Client: A leucine at the very end of the target's chain lies in this site, next to a helical face mixing charged and hydrophobic side chains. The target is ribonuclease P protein component 4 from a Candidatus Woesearchaeota archaeon.

Target sequence: MVKKYINKLKQKKTALERIDELFKKAKESFNKEPKLSNRHAQLARRIAMKYKVKIPAEFKRRICKNCHAYLVPGRNCRVRTRKGHMVYYCLSCKGFMRVGYKAKL

Starting nanobody: QVQLQESGGGLVQAGGSLRLSCAASGTDFSRATVGWYRQAPGKERELVAGINIFDDTNYADSVKGRFTISRDNAKNTVYLQMNSLKPEDTAVYYCAVREILYNGDPSYKDYWGQGTQVTVSS

Computed backbone of the complex, before any changes:
Amino acid sequence: MVKKYINKLKQKKTALERIDELFKKAKESFNKEPKLSNRHAQLARRIAMKYKVKIPAEFKRRICKNCHAYLVPGRNCRVRTRKGHMVYYCLSCKGFMRVGYKAKL
Amino acid sequence: QVQLQESGGGLVQAGGSLRLSCAASGTDFSRATVGWYRQAPGKERELVAGINIFDDTNYADSVKGRFTISRDNAKNTVYLQMNSLKPEDTAVYYCAVREILYNGDPSYKDYWGQGTQVTVSS
Repeated sequence: MVKKYINKLKQKKTALERIDELFKKAKESFNKEPKLSNRHAQLARRIAMKYKVKIPAEFKRRICKNCHAYLVPGRNCRVRTRKGHMVYYCLSCKGFMRVGYKAKL
Repeated sequence: QVQLQESGGGLVQAGGSLRLSCAASGTDFSRATVGWYRQAPGKERELVAGINIFDDTNYADSVKGRFTISRDNAKNTVYLQMNSLKPEDTAVYYCAVREILYNGDPSYKDYWGQGTQVTVSS
């Protein structure tokens, strides 16, 4: 039981590290290959679901909740601040995504 | 062990410029959110500028257009270019970093520098 629990924690840590790297790759590829950026973000989402880990909030704002596109404010989405939350408008699918207020540093 | 070293503060006349630096060891600034905060005597500490892992920047309304945050990943250093300085910009400026920790669900750990004094004379 304890050894199984520790192994599951290690799997979740590895999954989060992979998710982190996929968002780095998505950022790097967006200008030349935006479809590849989408694939990286979508794979990160699938990894998060498989290992039941929460994607860090900074990364979650980079995935459209509707079409799962990699989002870049000012390029393929618009962002507006409202009381208590931010509203993302995805230009690819024309859907809205509400995200809780940005965590302050 | 994370260590943050601010530099570049000092005394400057109104309208002048300063460039603050925050060099880090024990953390990778390219994978962290970094911010500059300031605290004037008798006032609460306030966020001045921030830069996240995607290079998105955020500024206090009072400094927009005058201050610019930037990151040099090769030097593991974040800068605050402060132009058109005003006496009300006088404060201790602090560098702060927020690391993401991957121990199960993500969590966060914050680290603060010692601060550097900026004084703008009229």

Consultant: That leucine is L105, with each chain numbered sequentially rather than by an antibody scheme. The structures and binding outcomes are all predictions, with no measurements behind them.

Client: The first round makes I53T, A96Y, V97D and Y102R in the binder. I53 rests on target F59, A96 and V97 graze target L105, and Y102 lies against target L16 and D20, hydrogen-bonding to the latter. What happens?

Consultant: Predicted affinity decreases. R102 forms a salt bridge with target D20 and Y96 meets target L105, but T53 trades target F59 for a hydrogen bond to target E58, which binder Y108 lets go. The lost contacts may outweigh the new ones.

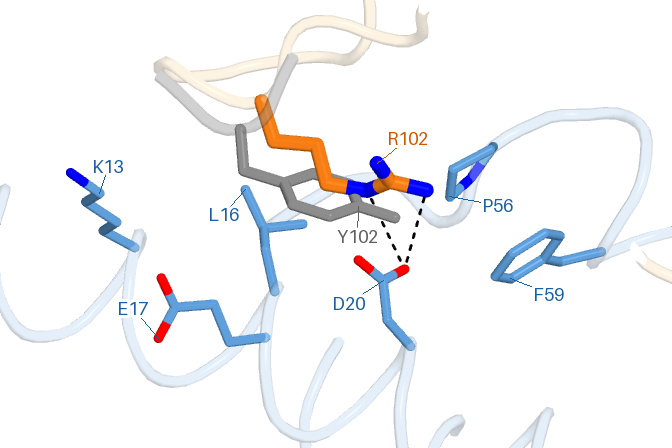
Y102R near target L16 and D20, with the old side chain gray, the new one orange and target residues blue. Only one of the repeated predictions is pictured each time, with dashes for its possible hydrogen bonds; the text counts only contacts that most of the models share.

Client: Back on the starting design, what about D55S and I100V? D55 forms a salt bridge with target K27, and I100 touches target P56.

Consultant: Predicted binding is greatly reduced, and no reliable complex emerges. Losing a charge pair while shortening a hydrophobic contact could explain it.

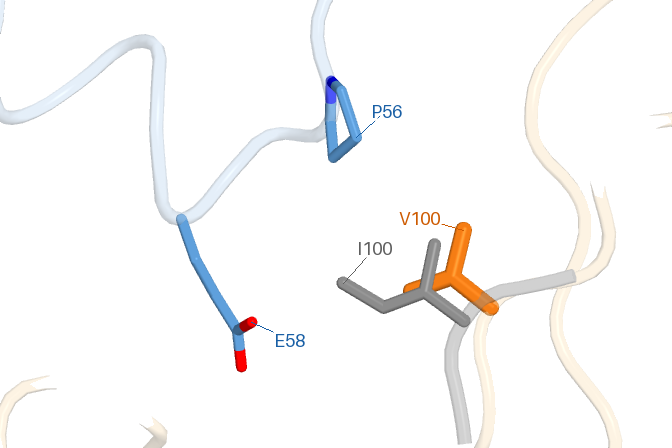
I100V near target P56 and E58.

Client: Next come A32V, I53T, I100R and Y102L. A32 has no lasting partner; the others meet target F59, P56, and L16 and D20, respectively.

Consultant: These are expected to hurt badly, and the binder's placement becomes uncertain. Leucine cannot hydrogen-bond as tyrosine does, and arginine brings charge to a nonpolar contact, but neither can be singled out.

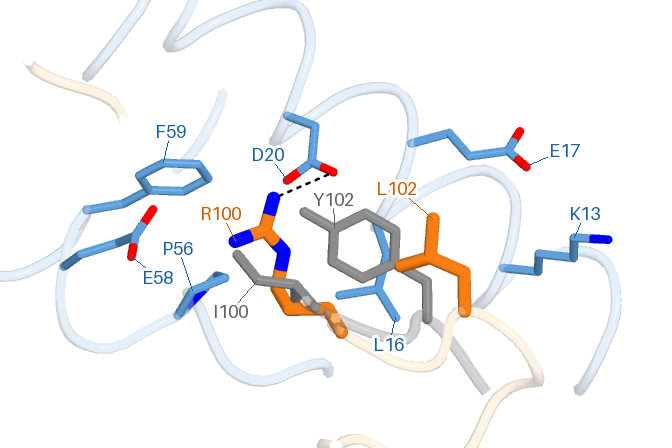
Y102L and I100R near target L16, D20 and P56.

Client: And D55Y with Y102L, at the residues bonded to target K27 and D20?

Consultant: Predicted affinity falls steeply, with no dependable binding geometry. Both side chains stay in well-used positions yet lack the original chemistry, so the missing salt bridge and hydrogen bond are plausible causes.

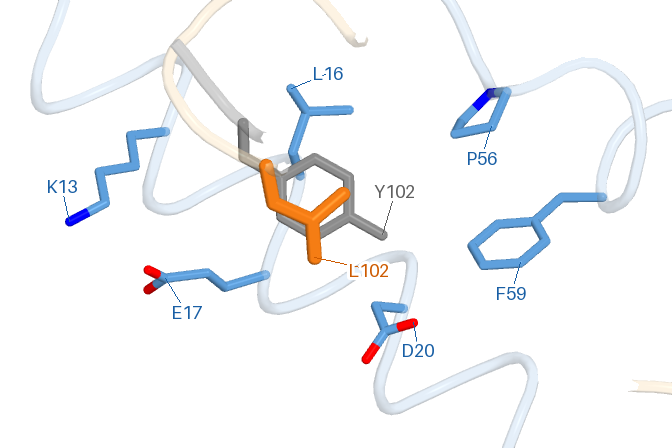
Y102L near target L16 and D20.

Client: How do D56R and P106R fare? D56 pairs with target R62, and P106 nestles against target L16, K54 and P56.

Consultant: They are predicted to destabilize the complex severely, leaving its arrangement unresolved. Each puts a positive charge near a positive target residue, and removing proline may also loosen the binder's CDR3 loop.

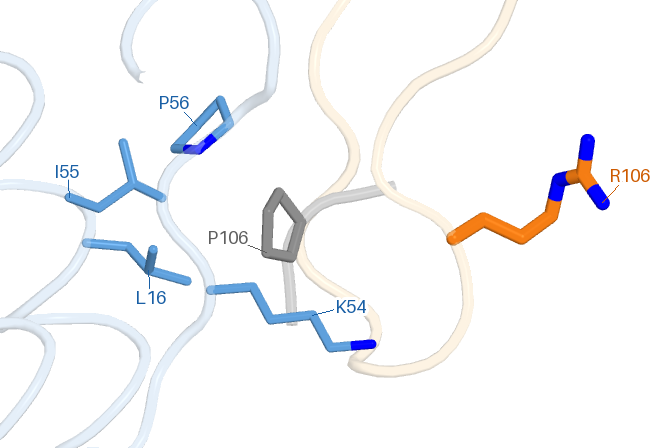
P106R, overlaid on the earlier pose, near target L16, K54 and P56.

Client: Now T33S and V34M, in CDR1. T33 sits against target L105, which V34 only brushes.

Consultant: Predicted binding is improved, making this the best design so far. Both new residues touch the target only lightly, but binder framework residue L47 now lies against target A103, K104 and L105. Perhaps the target's tail settles differently; the direct contacts do not explain the gain.

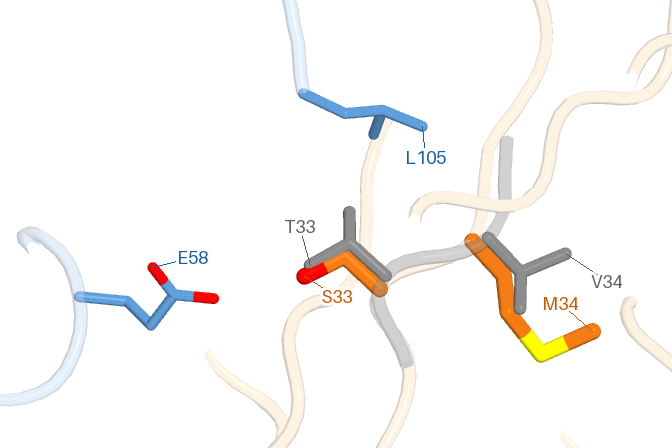
T33S and V34M near target E58 and L105.

Client: On that design, what do I53R and I100L do? Both old residues touch target F59. I100 also meets target P56, and the backbone of I53 bonds to target K27.

Consultant: Predicted affinity increases, and both carry forward. R53 keeps the old contacts and adds a salt bridge and a hydrogen bond to target D20, the latter to its backbone. L100 stays on target P56. Arginine probably suits this spot because its stem can cover a ring while its tip reaches an acid, though leucine may share the credit.

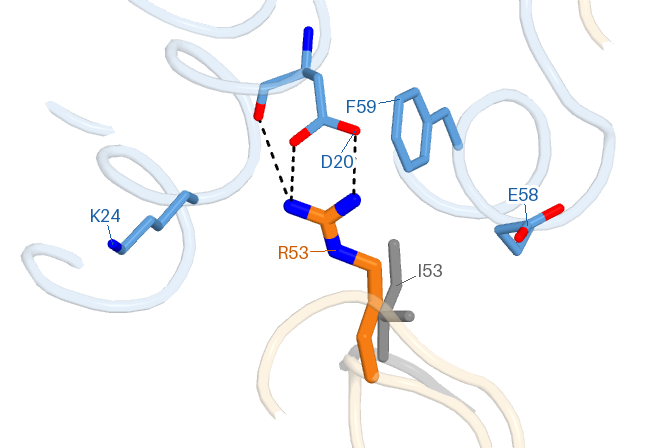
I53R near target D20 and F59.

Client: Then L100A and Y102R? L100 covers target P56, while Y102 spans target L16, E17 and D20, with its hydrogen bond to D20.

Consultant: The pair is predicted to impair binding heavily. A100 merely skims target D20 and R102 target E17, while binder P106 and Y108 also lose contacts. Much of CDR3 seems to lose its seat.

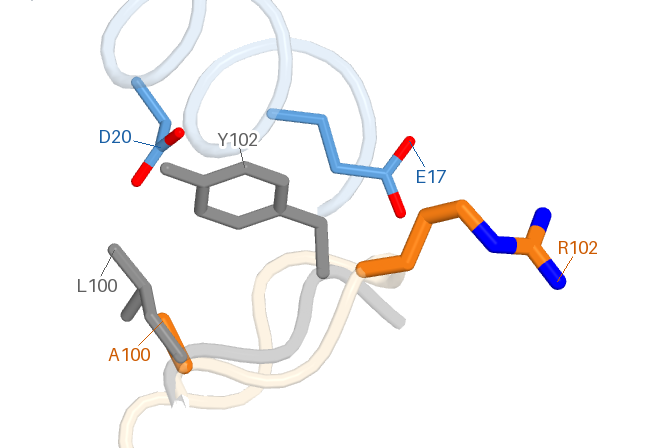
Y102R and L100A near target E17 and D20, with the old binder overlaid on the new pose.

Client: What about S30V, T57I, E99Q and D110T? None of the old residues has a steady target contact.

Consultant: They are expected to help, and all four join the best design so far. V30 just reaches target K24, and the others stay out of contact. Elsewhere, binder R98 and D105 gain salt bridges to target E58 and K54, and L100 reaches target F59. Removing two acids may free R98 to pair with the target, but that is conjecture.

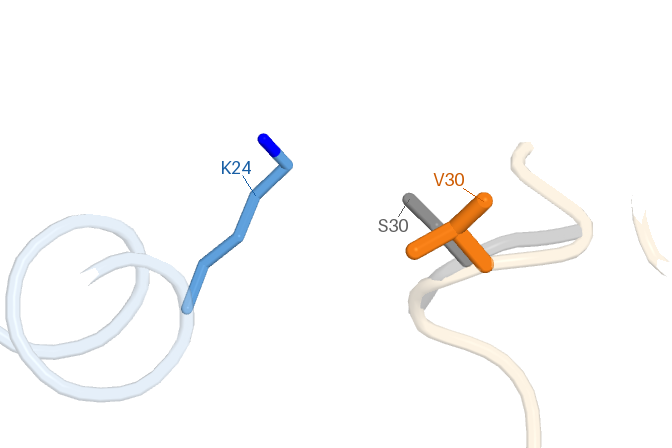
S30V near target K24.

Client: Take V30S, M34A, R53T and Y102L. V30 and M34 lightly touch target K24 and L105. R53 and Y102 both bond to target D20, and lie against target F59 and L16, respectively.

Consultant: Predicted affinity decreases sharply. T53 retains only the backbone bond to target K27, and L102 touches only target E17. Both positions thus abandon target D20, a likely cause, and the salt bridges of binder R98 and D105 vanish too.

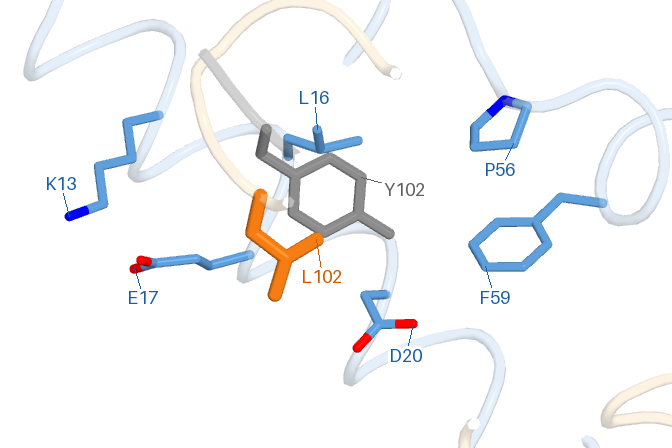
Y102L near target L16, E17 and D20.

Client: Next are F54A, D55N, P106I and Y108I. F54 sits among target F23, E58, F59 and R62. D55 pairs with target K27, P106 meets target L16, K54 and P56, and Y108 hydrogen-bonds to target E58.

Consultant: Predicted binding is drastically reduced, without a trustworthy pose. Alanine would leave the aromatic patch largely uncovered, but too much changes here to assign blame.

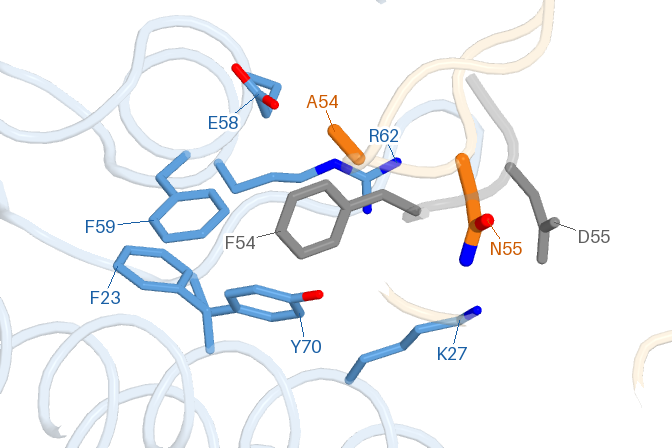
F54A and D55N, overlaid on the earlier pose, near target F23, K27, F59 and R62.

Client: And F54Y with D55G, at that same aromatic patch and the salt bridge to target K27?

Consultant: They are predicted to destabilize the complex greatly, and the model cannot place the binder with confidence. The added hydroxyl may fit poorly, or losing the acid may be enough, since every variant lacking D55 fares badly.

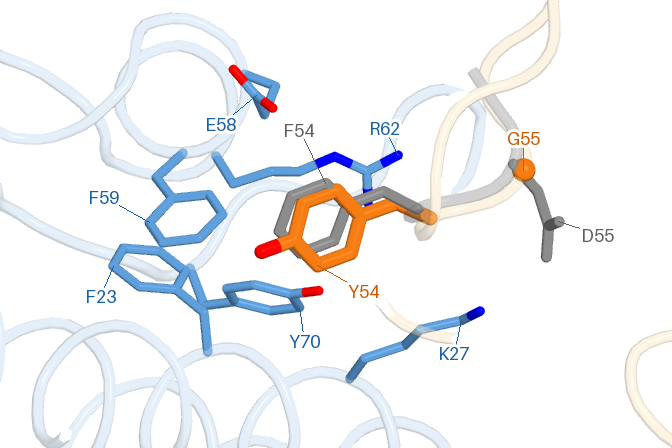
F54Y and D55G, overlaid on the earlier pose, near target F23, K27 and F59.

Client: Suppose F54Y comes with R98N, Y102Q and N103D. F54 covers that patch, R98 grips target E58 and L105, Y102 bonds to target D20, and N103 grazes target K13.

Consultant: That is expected to hurt severely, again with no credible complex. D55 is intact this time, but asparagine lacks arginine's reach and charge, and glutamine lacks tyrosine's ring, so the effect of F54Y itself remains unknown.

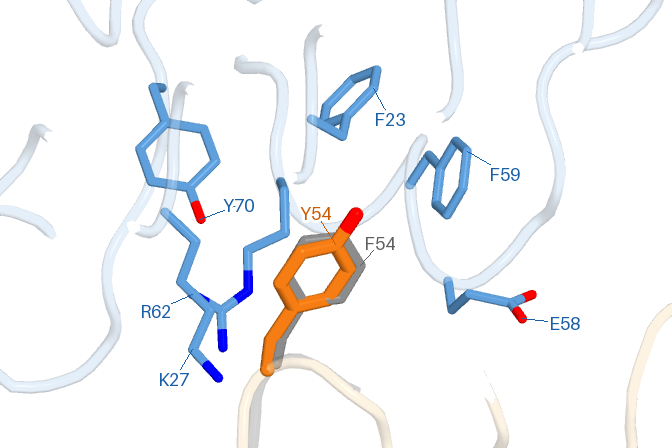
F54Y, overlaid on the earlier pose, near target F23, F59 and R62.

Client: What of D56N and Y108F? D56 pairs with target R62, and Y108 leans on and hydrogen-bonds to target E58.

Consultant: Predicted affinity drops a long way, and the docking becomes unreliable. The shapes hardly change, which suggests that the charge, the hydroxyl or both matter.

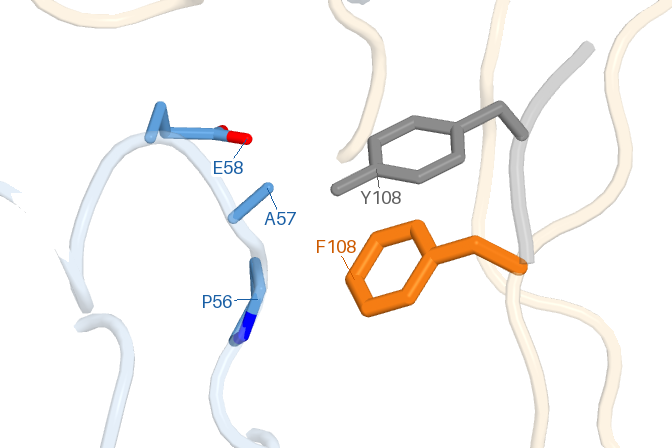
Y108F near target P56, A57 and E58.

Client: Now R53E, N58L, L100E and G104V. R53 bridges to target D20, and L100 covers target P56 and F59. N58 brushes target K102 and K104, and G104 target L9 and L16.

Consultant: These are predicted to impair binding profoundly, leaving no convincing pose. E53 would face another acid, and E100 would put charge on a hydrophobic surface; either could be costly.

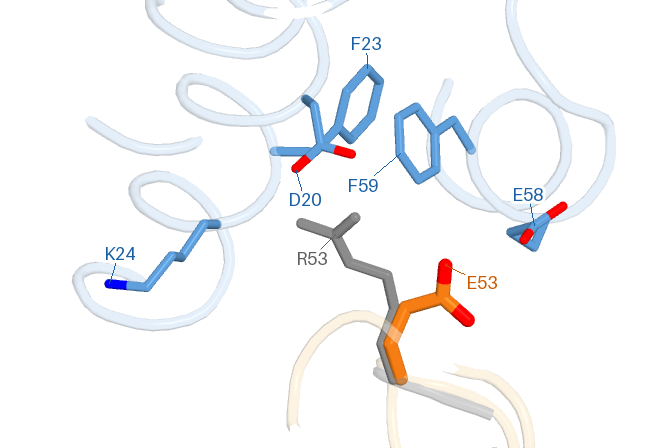
R53E, overlaid on the earlier pose, near target D20 and F59.

Client: How about V30S, R53M, Y102V and N103G? V30 and N103 skim target K24 and K13, while R53 and Y102 hold target D20.

Consultant: Predicted binding is much reduced. M53 lies against target K24 and F59 but cannot form a salt bridge, and V102 hardly reaches target E17. Binder D55 also loses target K27. Hydrophobic contact apparently does not make up for the missing polar bonds.

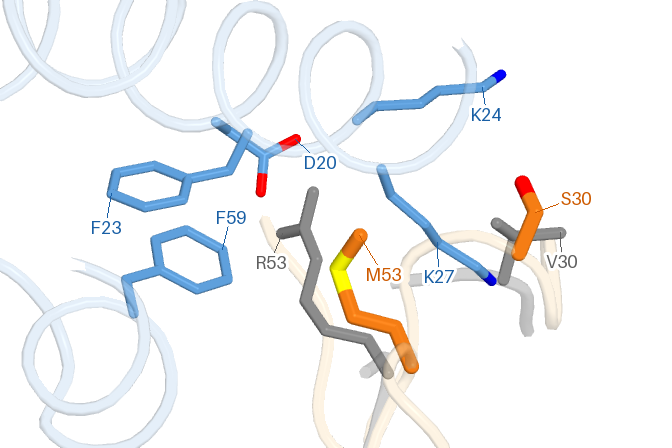
R53M and V30S near target D20, K24 and F59.

Client: And R53W with L100W? Both old residues touch target F59, with R53 also on target D20 and L100 on target P56.

Consultant: Predicted affinity decreases. W53 rests against target K24 and K27, and W100 spreads over target K54, I55 and P56, bonding to the backbone of K54. Neither keeps target F59, and the bridge from position 53 to target D20 is gone. The new surface may only partly offset those losses.

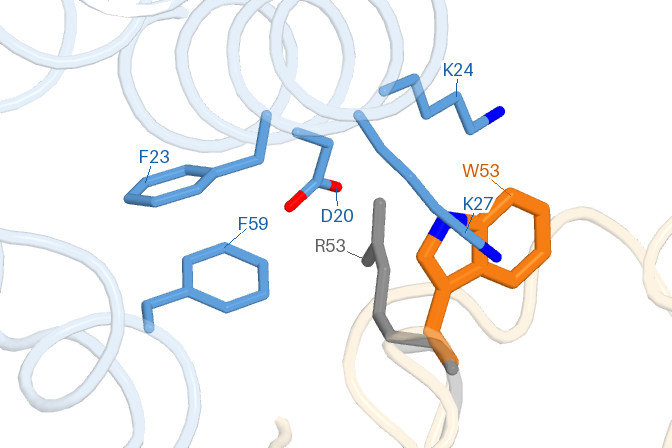
R53W near target D20, K24, K27 and F59.

Client: What do F54L and Y102H do? F54 lies among target F23, E58, F59 and R62, and Y102 along target L16, E17 and D20.

Consultant: They are expected to hurt greatly. The binder shifts: L54 keeps much of the patch, but H102 only glances off target K13 and E17, and binder R31 and R53 lose bonds to target D20. The smaller side chains may fail to hold the original alignment.

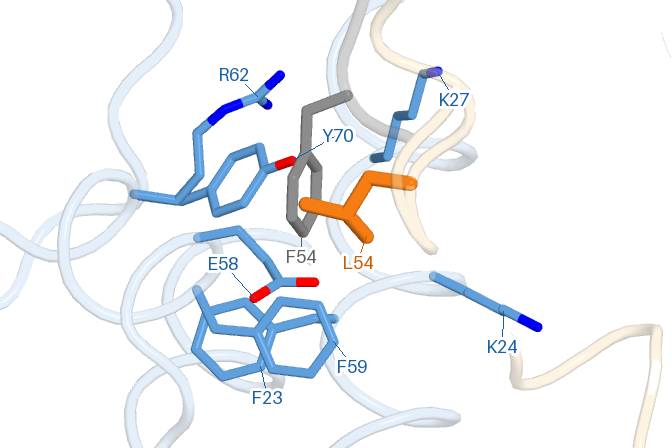
F54L near target F23, K24, F59 and R62.

Client: Which design comes out best overall?

Consultant: The one carrying S30V, T33S, V34M, I53R, T57I, E99Q, I100L and D110T. Its predicted binding is greatly improved over the start, and its interface is modelled with confidence.

Final sequence: QVQLQESGGGLVQAGGSLRLSCAASGTDFVRASMGWYRQAPGKERELVAGINRFDDINYADSVKGRFTISRDNAKNTVYLQMNSLKPEDTAVYYCAVRQLLYNGDPSYKTYWGQGTQVTVSS

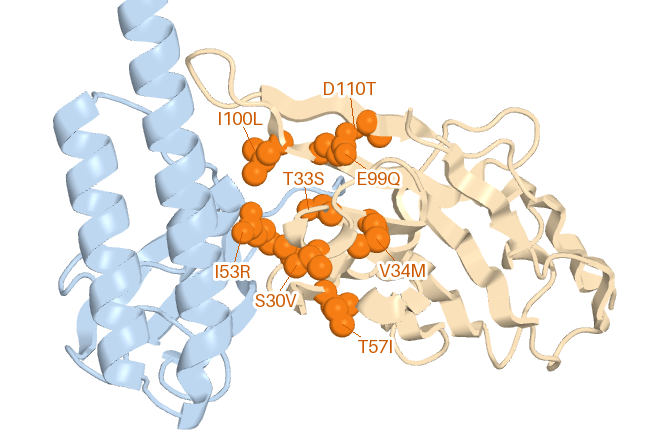
The final complex, with the target pale blue, the binder pale orange and side chains that differ from the start as orange spheres.

Client: So what does this target want from a binder?

Consultant: The predictions favor surrounding target D20 with arginines at binder positions 31 and 53 and a tyrosine at 102. They favor nonpolar contacts nearby: binder F54 on target F23 and F59, binder L100 on target P56 and F59, and binder P106 on target L16 and P56. Binder acids at 55, 56 and 105 match target K27, R62 and K54. Binder R98 and Y108 hold target E58, while binder Y37, L47 and R98 cradle the terminal leucine.

Replacements always come in groups here, so individual preferences are inferences. Still, the predictions argue against neutralizing or reversing those charge pairs, shrinking or charging the hydrophobic contacts, and giving up the binder's aromatic side chains at 54, 102 and 108.